# A nanobody against PemK, residue by residue

The target is the growth inhibitor PemK from Burkholderiaceae.

Target sequence: MDDGIPEAGEVWWVQLAPTMGAEQSGKRPFLVISPKAVNGVIHRVIGVTISRTNHEWQTEIPLSTLPEPCVAQADQIRSVDIEARNAEFRGHKVTEAELESVREAVRPLIGL

Starting nanobody, numbered sequentially along its chain: QVQLQESGGGLVQAGGSLRLSCAASGTISNVVSDGWYRQAPGKQREWVAGIFRNGGPMYADFVKGRFTISRDNAKNTVFLQMNSLKPEDTAVYYCNRAVEDYDFGEGPWGKGTQVTVSS

Computed backbone of the complex, before any changes:
Amino acid sequence: MDDGIPEAGEVWWVQLAPTMGAEQSGKRPFLVISPKAVNGVIHRVIGVTISRTNHEWQTEIPLSTLPEPCVAQADQIRSVDIEARNAEFRGHKVTEAELESVREAVRPLIGL
Amino acid sequence: QVQLQESGGGLVQAGGSLRLSCAASGTISNVVSDGWYRQAPGKQREWVAGIFRNGGPMYADFVKGRFTISRDNAKNTVFLQMNSLKPEDTAVYYCNRAVEDYDFGEGPWGKGTQVTVSS
């Protein structure tokens, strides 16, 4: 696995919004959904946030391979500069089926 | 601070069943989920099943419908019903209560309960 280029389906810990209201100003888990070929070229990844709180919304996709029960939040789409935000890979990937479910949940949110 | 105590492990023959319990005590208001994990000697701890505070259960793929997680909120206790046990299920089983203030997967953890499945 290449430590420098995130792949779709990988979960990376990234620094999000560290100043305002930052009780957890550290890194938060983020699911990469953009393909590696793009990620390596533009040095940014597109993905969605992961939450340990389940609101039972249709845009929340349960994830099974992480060390805690959690959901991907398909409506929380982010573009992240992996170098500027000290992105950290801890070895976690979601299943291919889970990645596809997240991508399918994103499609209607962006008019596709 | 949350204190966790696992129980219900033991020695069982393949195909048998065990029911694990995780009693939680202490004061904590920011719990988001409860989970069961296991660790065999020389291997990393791996997730088995989880249940959200306000949602349903989730299971690792290797469970394949053999295990059922449940929670009794009145007793502050989480259970793992383990059926159709296989030798590869042999491990120390830990419960974990995910707390908003802790980093992802960092506990608190119980001391674990040994499950040994003989062929």

Every structure and outcome here is a prediction, and none is a measurement.

## The CDR3 loop

The first mutant is Y102V, in CDR3, where the tyrosine's backbone hydrogen-bonds to target R52. It ranks better and becomes the working design. Valine keeps the bond, which needs no particular side chain, and binder F52 gains contact with target T53. Nothing local explains the improvement.

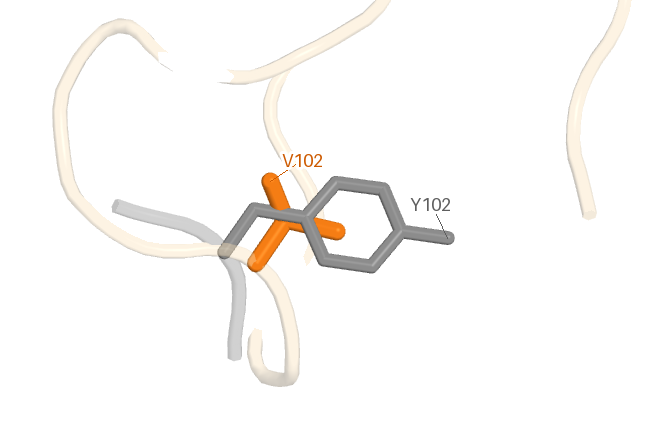
Y102V, with the old side chain gray and the new one orange; target residues, blue in other close-ups, are too distant to draw. Throughout, dashed lines are the polar contacts of just the one model drawn; only those that persist from model to model count as bonds in the text.

F104S replaces a ring nestled among target W13, P29, I50, R52, L66, P67, E68 and C70. The modelled interaction gets far weaker, and no reliable pose emerges. Serine is probably too small and polar for this largely hydrophobic pocket, and F104 stays.

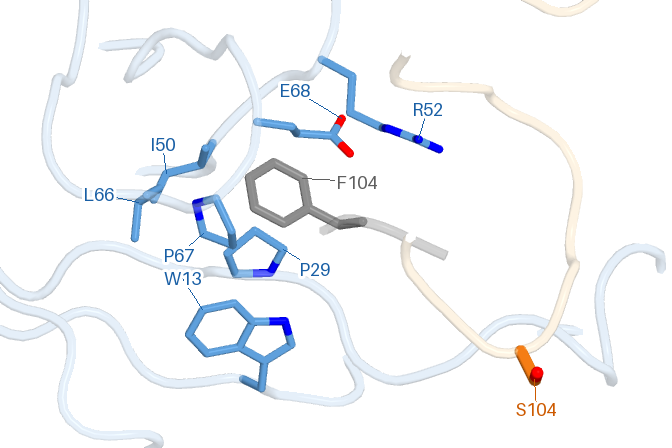
F104S laid onto the earlier pose, with target W13, P29, I50 and L66.

F104Y/G105D adds a hydroxyl to that ring and replaces a glycine whose backbone bonds to target E68. The pair ranks far worse and is dropped. Without a dependable pose, the cause is open: burying the hydroxyl could be costly, as could bringing aspartate near the target's glutamate.

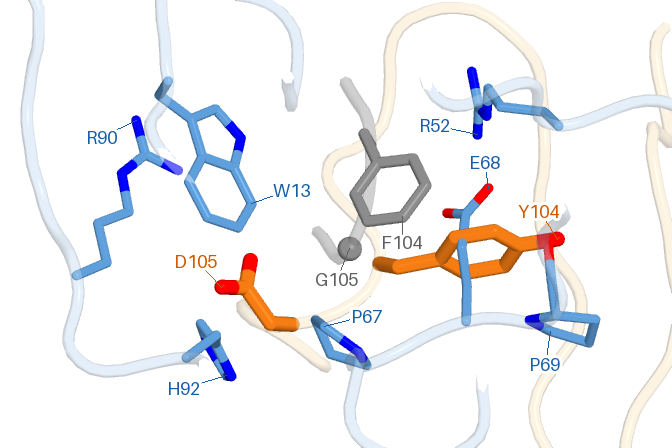
F104Y/G105D laid onto the earlier pose, with target W13, R52, P67 and E68.

## Around the target's P62–V71 stretch

In M58V/A98H, the CDR2 methionine lies against target N54, P62 and V71, while the CDR3 alanine grazes target R52 and E68. This mutant is predicted to bind more weakly and is set aside. Valine meets target S64 and P69, and histidine meets target E68 and P69, but binder F52 loses target T53 and binder F104 loses target L66. The new contacts may come at the expense of seating those rings.

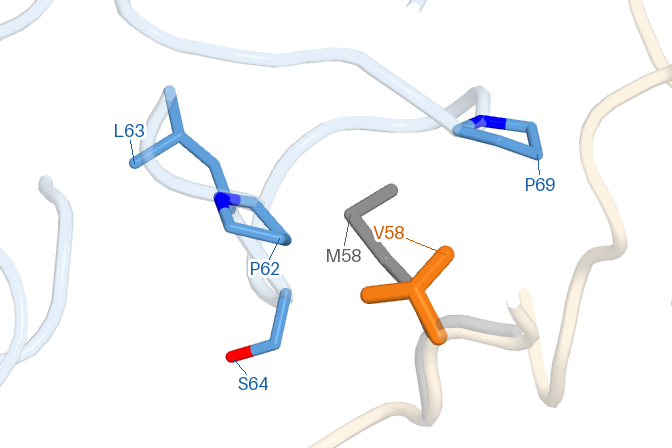
M58V, with the old binder laid onto the new pose, beside target P62, S64 and P69.

S33M/G55N alters a CDR1 serine resting on target P69 and a CDR2 glycine skimming target N54 and E56. Predicted binding falls sharply, so neither change is kept. No convincing complex forms, perhaps because one or both larger side chains lack room.

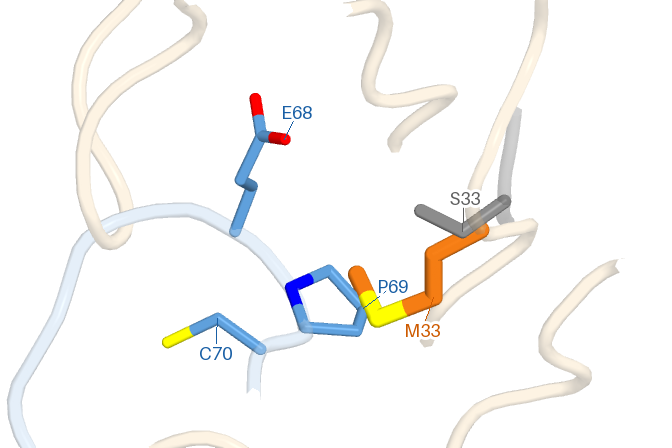
S33M laid onto the earlier pose, with target E68, P69 and C70.

F104A/G105D revisits the pocket-filling ring and the glycine bonded to target E68. It ranks far worse and is discarded. There is no trustworthy pose to inspect, though alanine would presumably leave the pocket mostly empty, and aspartate may add its own penalty.

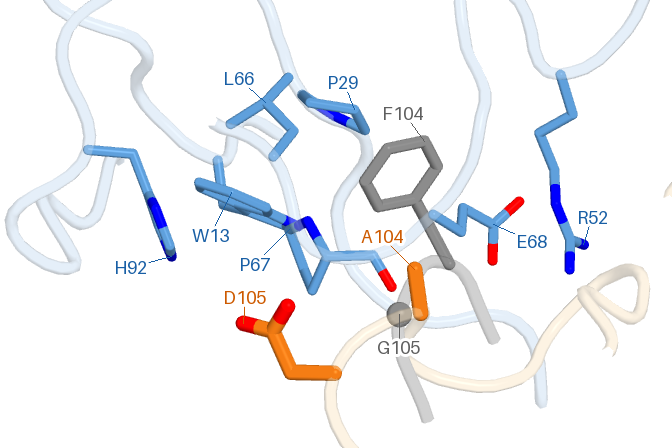
F104A/G105D laid onto the earlier pose, with target W13, P29, L66 and E68.

G105V changes only that glycine, the backbone partner of target E68. The modelled interaction becomes far weaker, with no settled pose, and glycine stays. Since even an uncharged replacement is costly, this position probably needs glycine's small size or backbone flexibility.

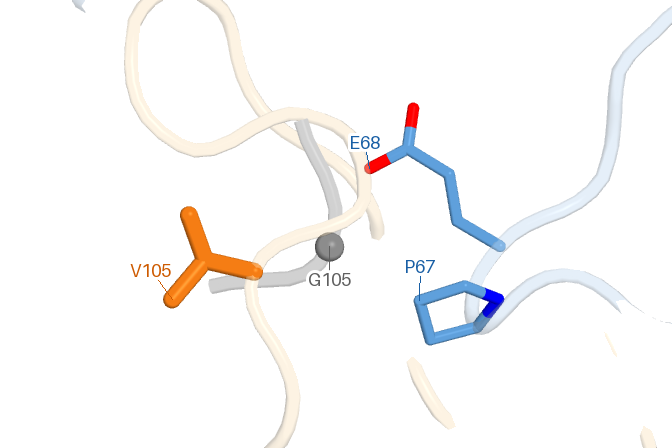
G105V laid onto the earlier pose, with target P67 and E68.

## Beside target R52 and P69

V102T swaps a methyl for a hydroxyl on a residue whose backbone bonds to target R52. It ranks worse, so valine remains. Threonine adds a side-chain hydrogen bond to that arginine, but binder F104 loses target L66 and P67. The extra bond apparently does not repay the lost packing.

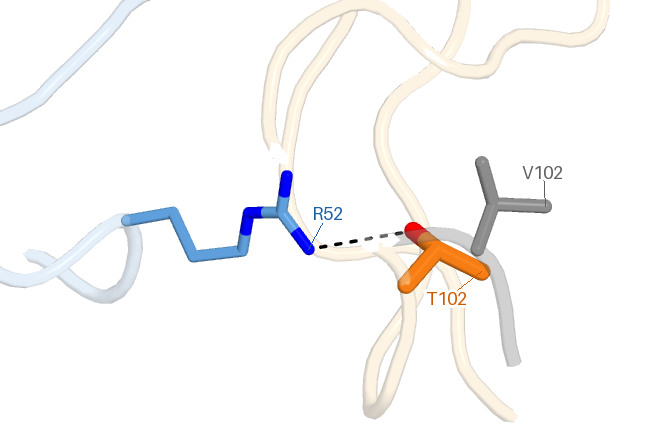
V102T beside target R52.

G35T/E100K changes a CDR1 glycine that brushes target P69 and a CDR3 glutamate that brushes target R52. Together they are predicted to boost binding, and both enter the working design. Threonine settles against target P69, while lysine has no lasting partner.

Binder W47 gains a hydrogen bond to the backbone of target L66, and the backbone of binder D103 gains one to target R52. Meanwhile binder S33, F52 and F104 lose target P69, T53 and L66, respectively. This mixed exchange does not reveal which change helps.

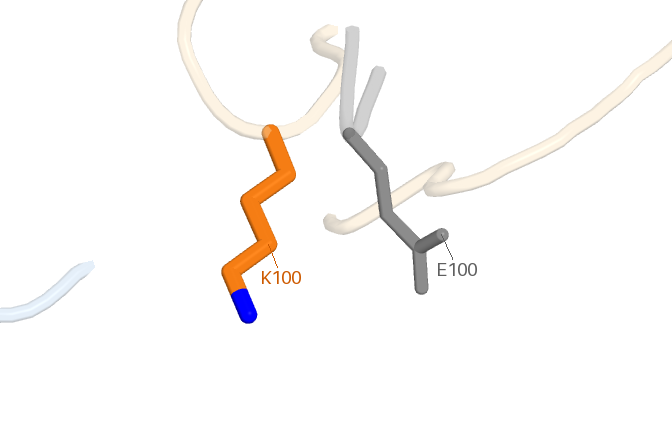
E100K, with no target residue near enough to draw.

## CDR2 and the target's R52–E56 loop

F52G removes a CDR2 ring lying across target R52, N54 and P69. The mutant is predicted to bind far more weakly and is not kept. Glycine makes no stable contact, and binder W47 loses target S64. A new backbone bond between binder G56 and target N54 seems a poor substitute for the ring's broad surface.

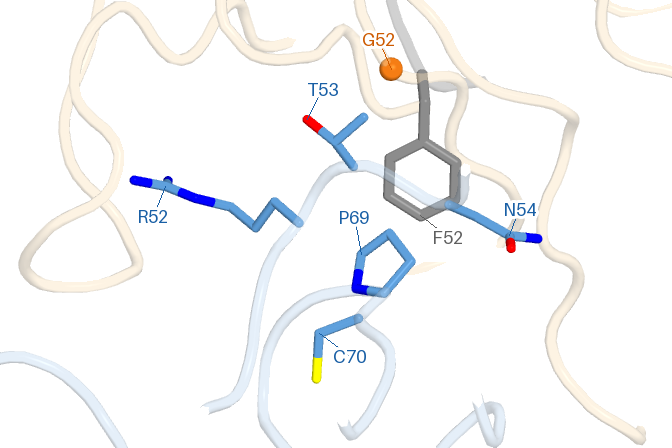
F52G, with target R52, T53, N54, P69 and C70.

F52R/D101T replaces the same ring, along with a CDR3 aspartate near the like-charged target E23. It ranks far worse, leaving the working design unchanged. The nanobody docks differently, its new arginine bonding to the backbone of target L66 and P67 and touching target P67 and P69. Threonine finds no steady partner. Any relief of charge repulsion is probably outweighed by losing the ring.

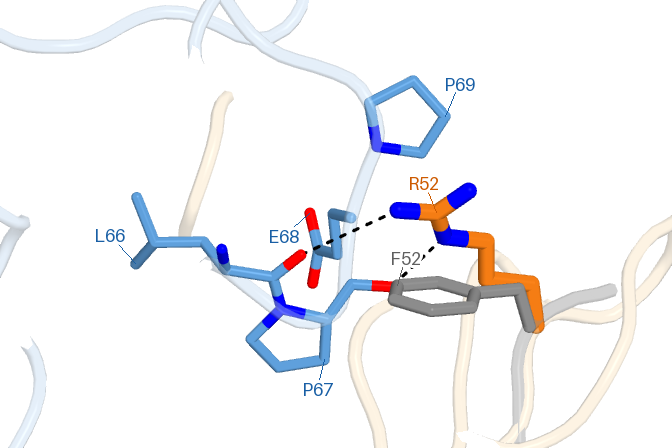
F52R, with the old binder laid onto the new pose, beside target L66, P67 and P69.

G56S/V99L alters two lightly engaged residues, the glycine near target N54 and E56 and the valine near target R52. The modelled interaction gets stronger, and both changes carry forward. Serine hydrogen-bonds to target N54 and E56, and leucine's backbone bonds to target R52.

Binder S33 regains target P69, and binder F52 adds target T53 and C70. In exchange, binder T35 loses its packing on target P69, and binder W47 loses target L66 and E68. A small hydroxyl plausibly suits this polar loop, although either change could supply the gain.

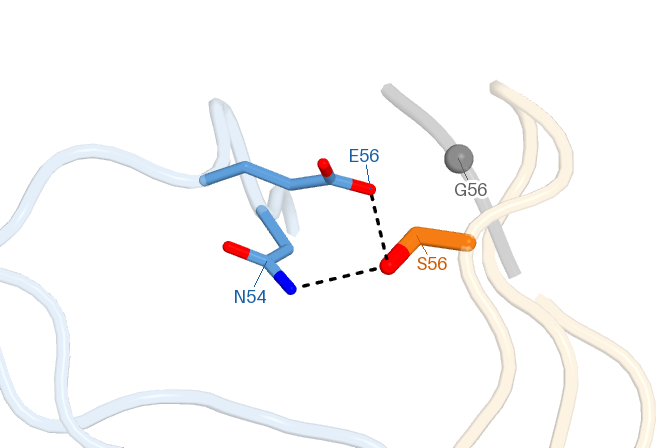
G56S beside target N54 and E56.

## Across the three binder loops

T35G restores the original glycine where threonine now only skims target E68 and P69. This mutant is predicted to bind more tightly and becomes the working design. Glycine scarcely reaches target P69, but the binder's framework residue Y37 gains a hydrogen bond to the backbone of target E68. Removing the side chain may let that loop settle closer. Threonine is unhelpful here, though its effect may have differed before G56S/V99L.

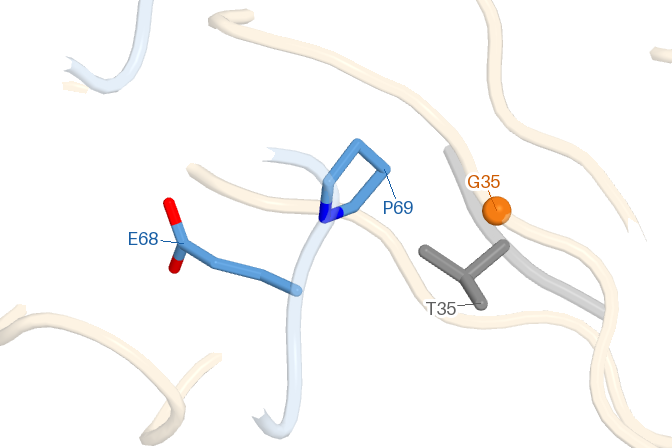
T35G beside target E68 and P69.

In N54H/D103W, binder N54 starts out bonded to the backbone of target N54, and binder D103 forms a salt bridge with target R90. The pair ranks far worse and is dropped. Histidine only grazes target T53, while tryptophan lies against target W13, P29, I50, S51 and R52, largely the pocket used by binder F104.

That phenylalanine loses target R52 and gains target H92, and its backbone bonds to target E68 in place of binder G105. The backbone of binder K100 also gains a bond to target R52. Competition for the pocket and the loss of both original polar contacts are plausible costs.

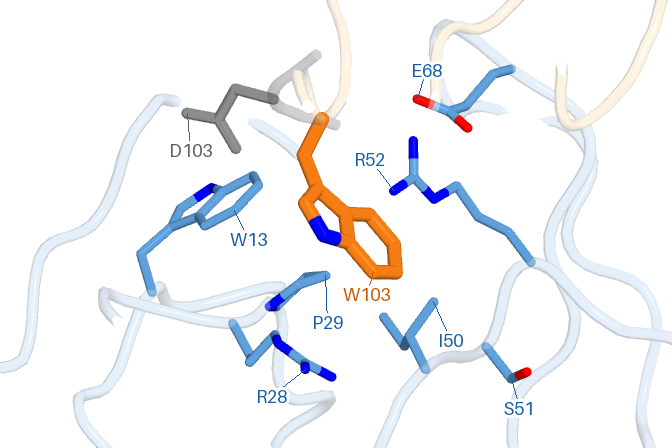
D103W, with target W13, P29, I50, S51 and R52.

S33T/F52W enlarges both the serine on target P69 and the ring spanning target R52, T53, N54, P69 and C70. It is predicted to diminish binding greatly and is rejected. No clear pose results. Both positions adjoin the same proline, so crowding is possible.

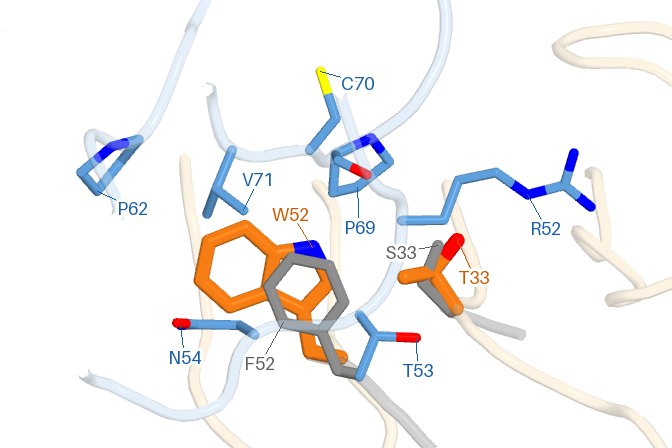
S33T/F52W, with target R52, T53, N54, P69 and C70.

S33T/F52L repeats the change beside target P69 but puts leucine in that ring's place. It ranks far worse, again without a reliable pose, and is not adopted. The mutants at binder position 52 together suggest a need for phenylalanine's flat shape and size, although S33T could account for either of these paired results.

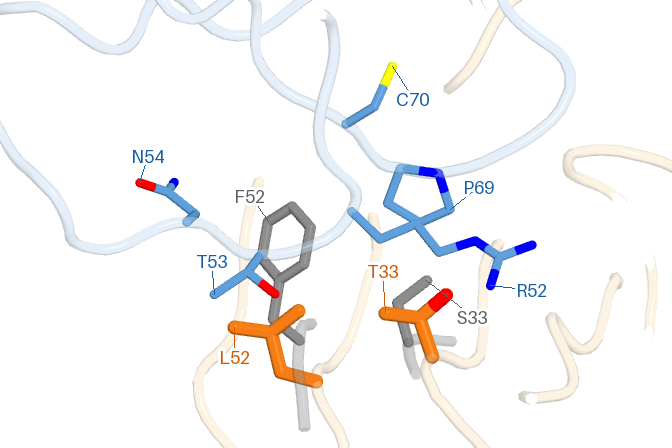
S33T/F52L, with target R52, T53, N54, P69 and C70.

M58Y/D103Y replaces the methionine now resting on target P62, P69 and C70, and the aspartate paired with target R90. The modelled interaction gets far weaker, and both residues stay. No credible pose shows why. Tyrosine cannot preserve the salt bridge, and a rigid ring may fit poorly where flexible methionine sits.

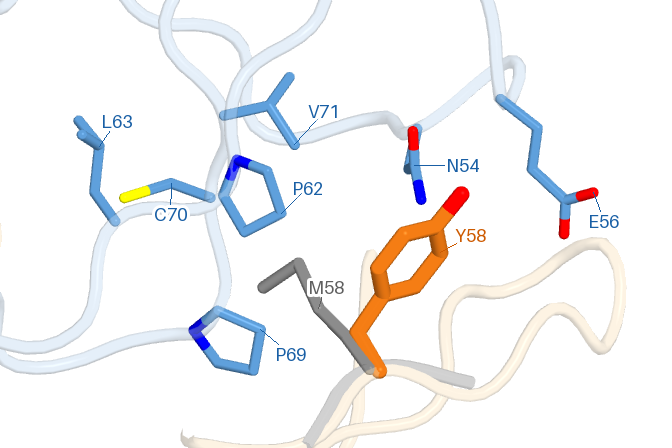
M58Y laid onto the earlier pose, with target P62, P69, C70 and V71.

## The whole interface

The best design is the working design left by T35G. It differs from the start by G56S/V99L/E100K/Y102V, ranks far better, and has a confidently predicted interface.

Final sequence: QVQLQESGGGLVQAGGSLRLSCAASGTISNVVSDGWYRQAPGKQREWVAGIFRNGSPMYADFVKGRFTISRDNAKNTVFLQMNSLKPEDTAVYYCNRALKDVDFGEGPWGKGTQVTVSS

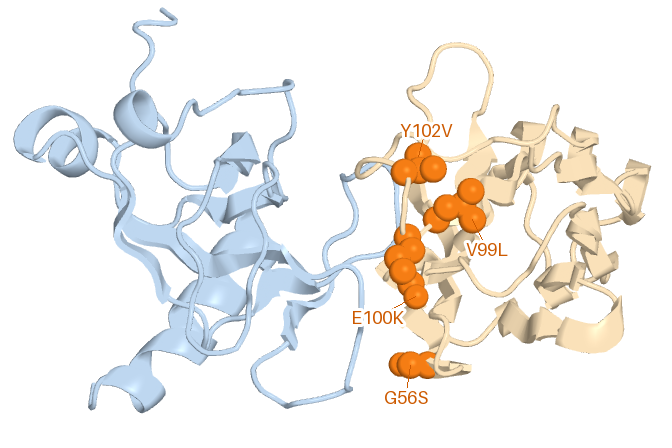
The final complex, with PemK pale blue, the nanobody pale orange and side chains differing from the start as orange spheres.

The predictions favor a binder anchored by two phenylalanines: F104 in the pocket around target W13, P29 and L66, and F52 between target R52–N54 and P69–C70. Every mutant replacing either ranks far worse. Along the target's P62–C70 stretch, they favor flexible M58, framework aromatics Y37 and W47, and small residues at binder positions 33, 35, 98 and 105. Of those small residues, only the glycines at 35 and 105 are supported by single changes.

The favored polar contacts pair an acid at binder position 103 with target R90, and binder N54 and S56 with the target's N54–E56 segment. Target R52 is held by the backbones of binder L99 and V102, with valine preferred to tyrosine or threonine at 102. The predictions argue against adding bulk beside target P67–P69, placing a second aromatic at binder position 103, or trading the packing of either phenylalanine for an extra hydrogen bond.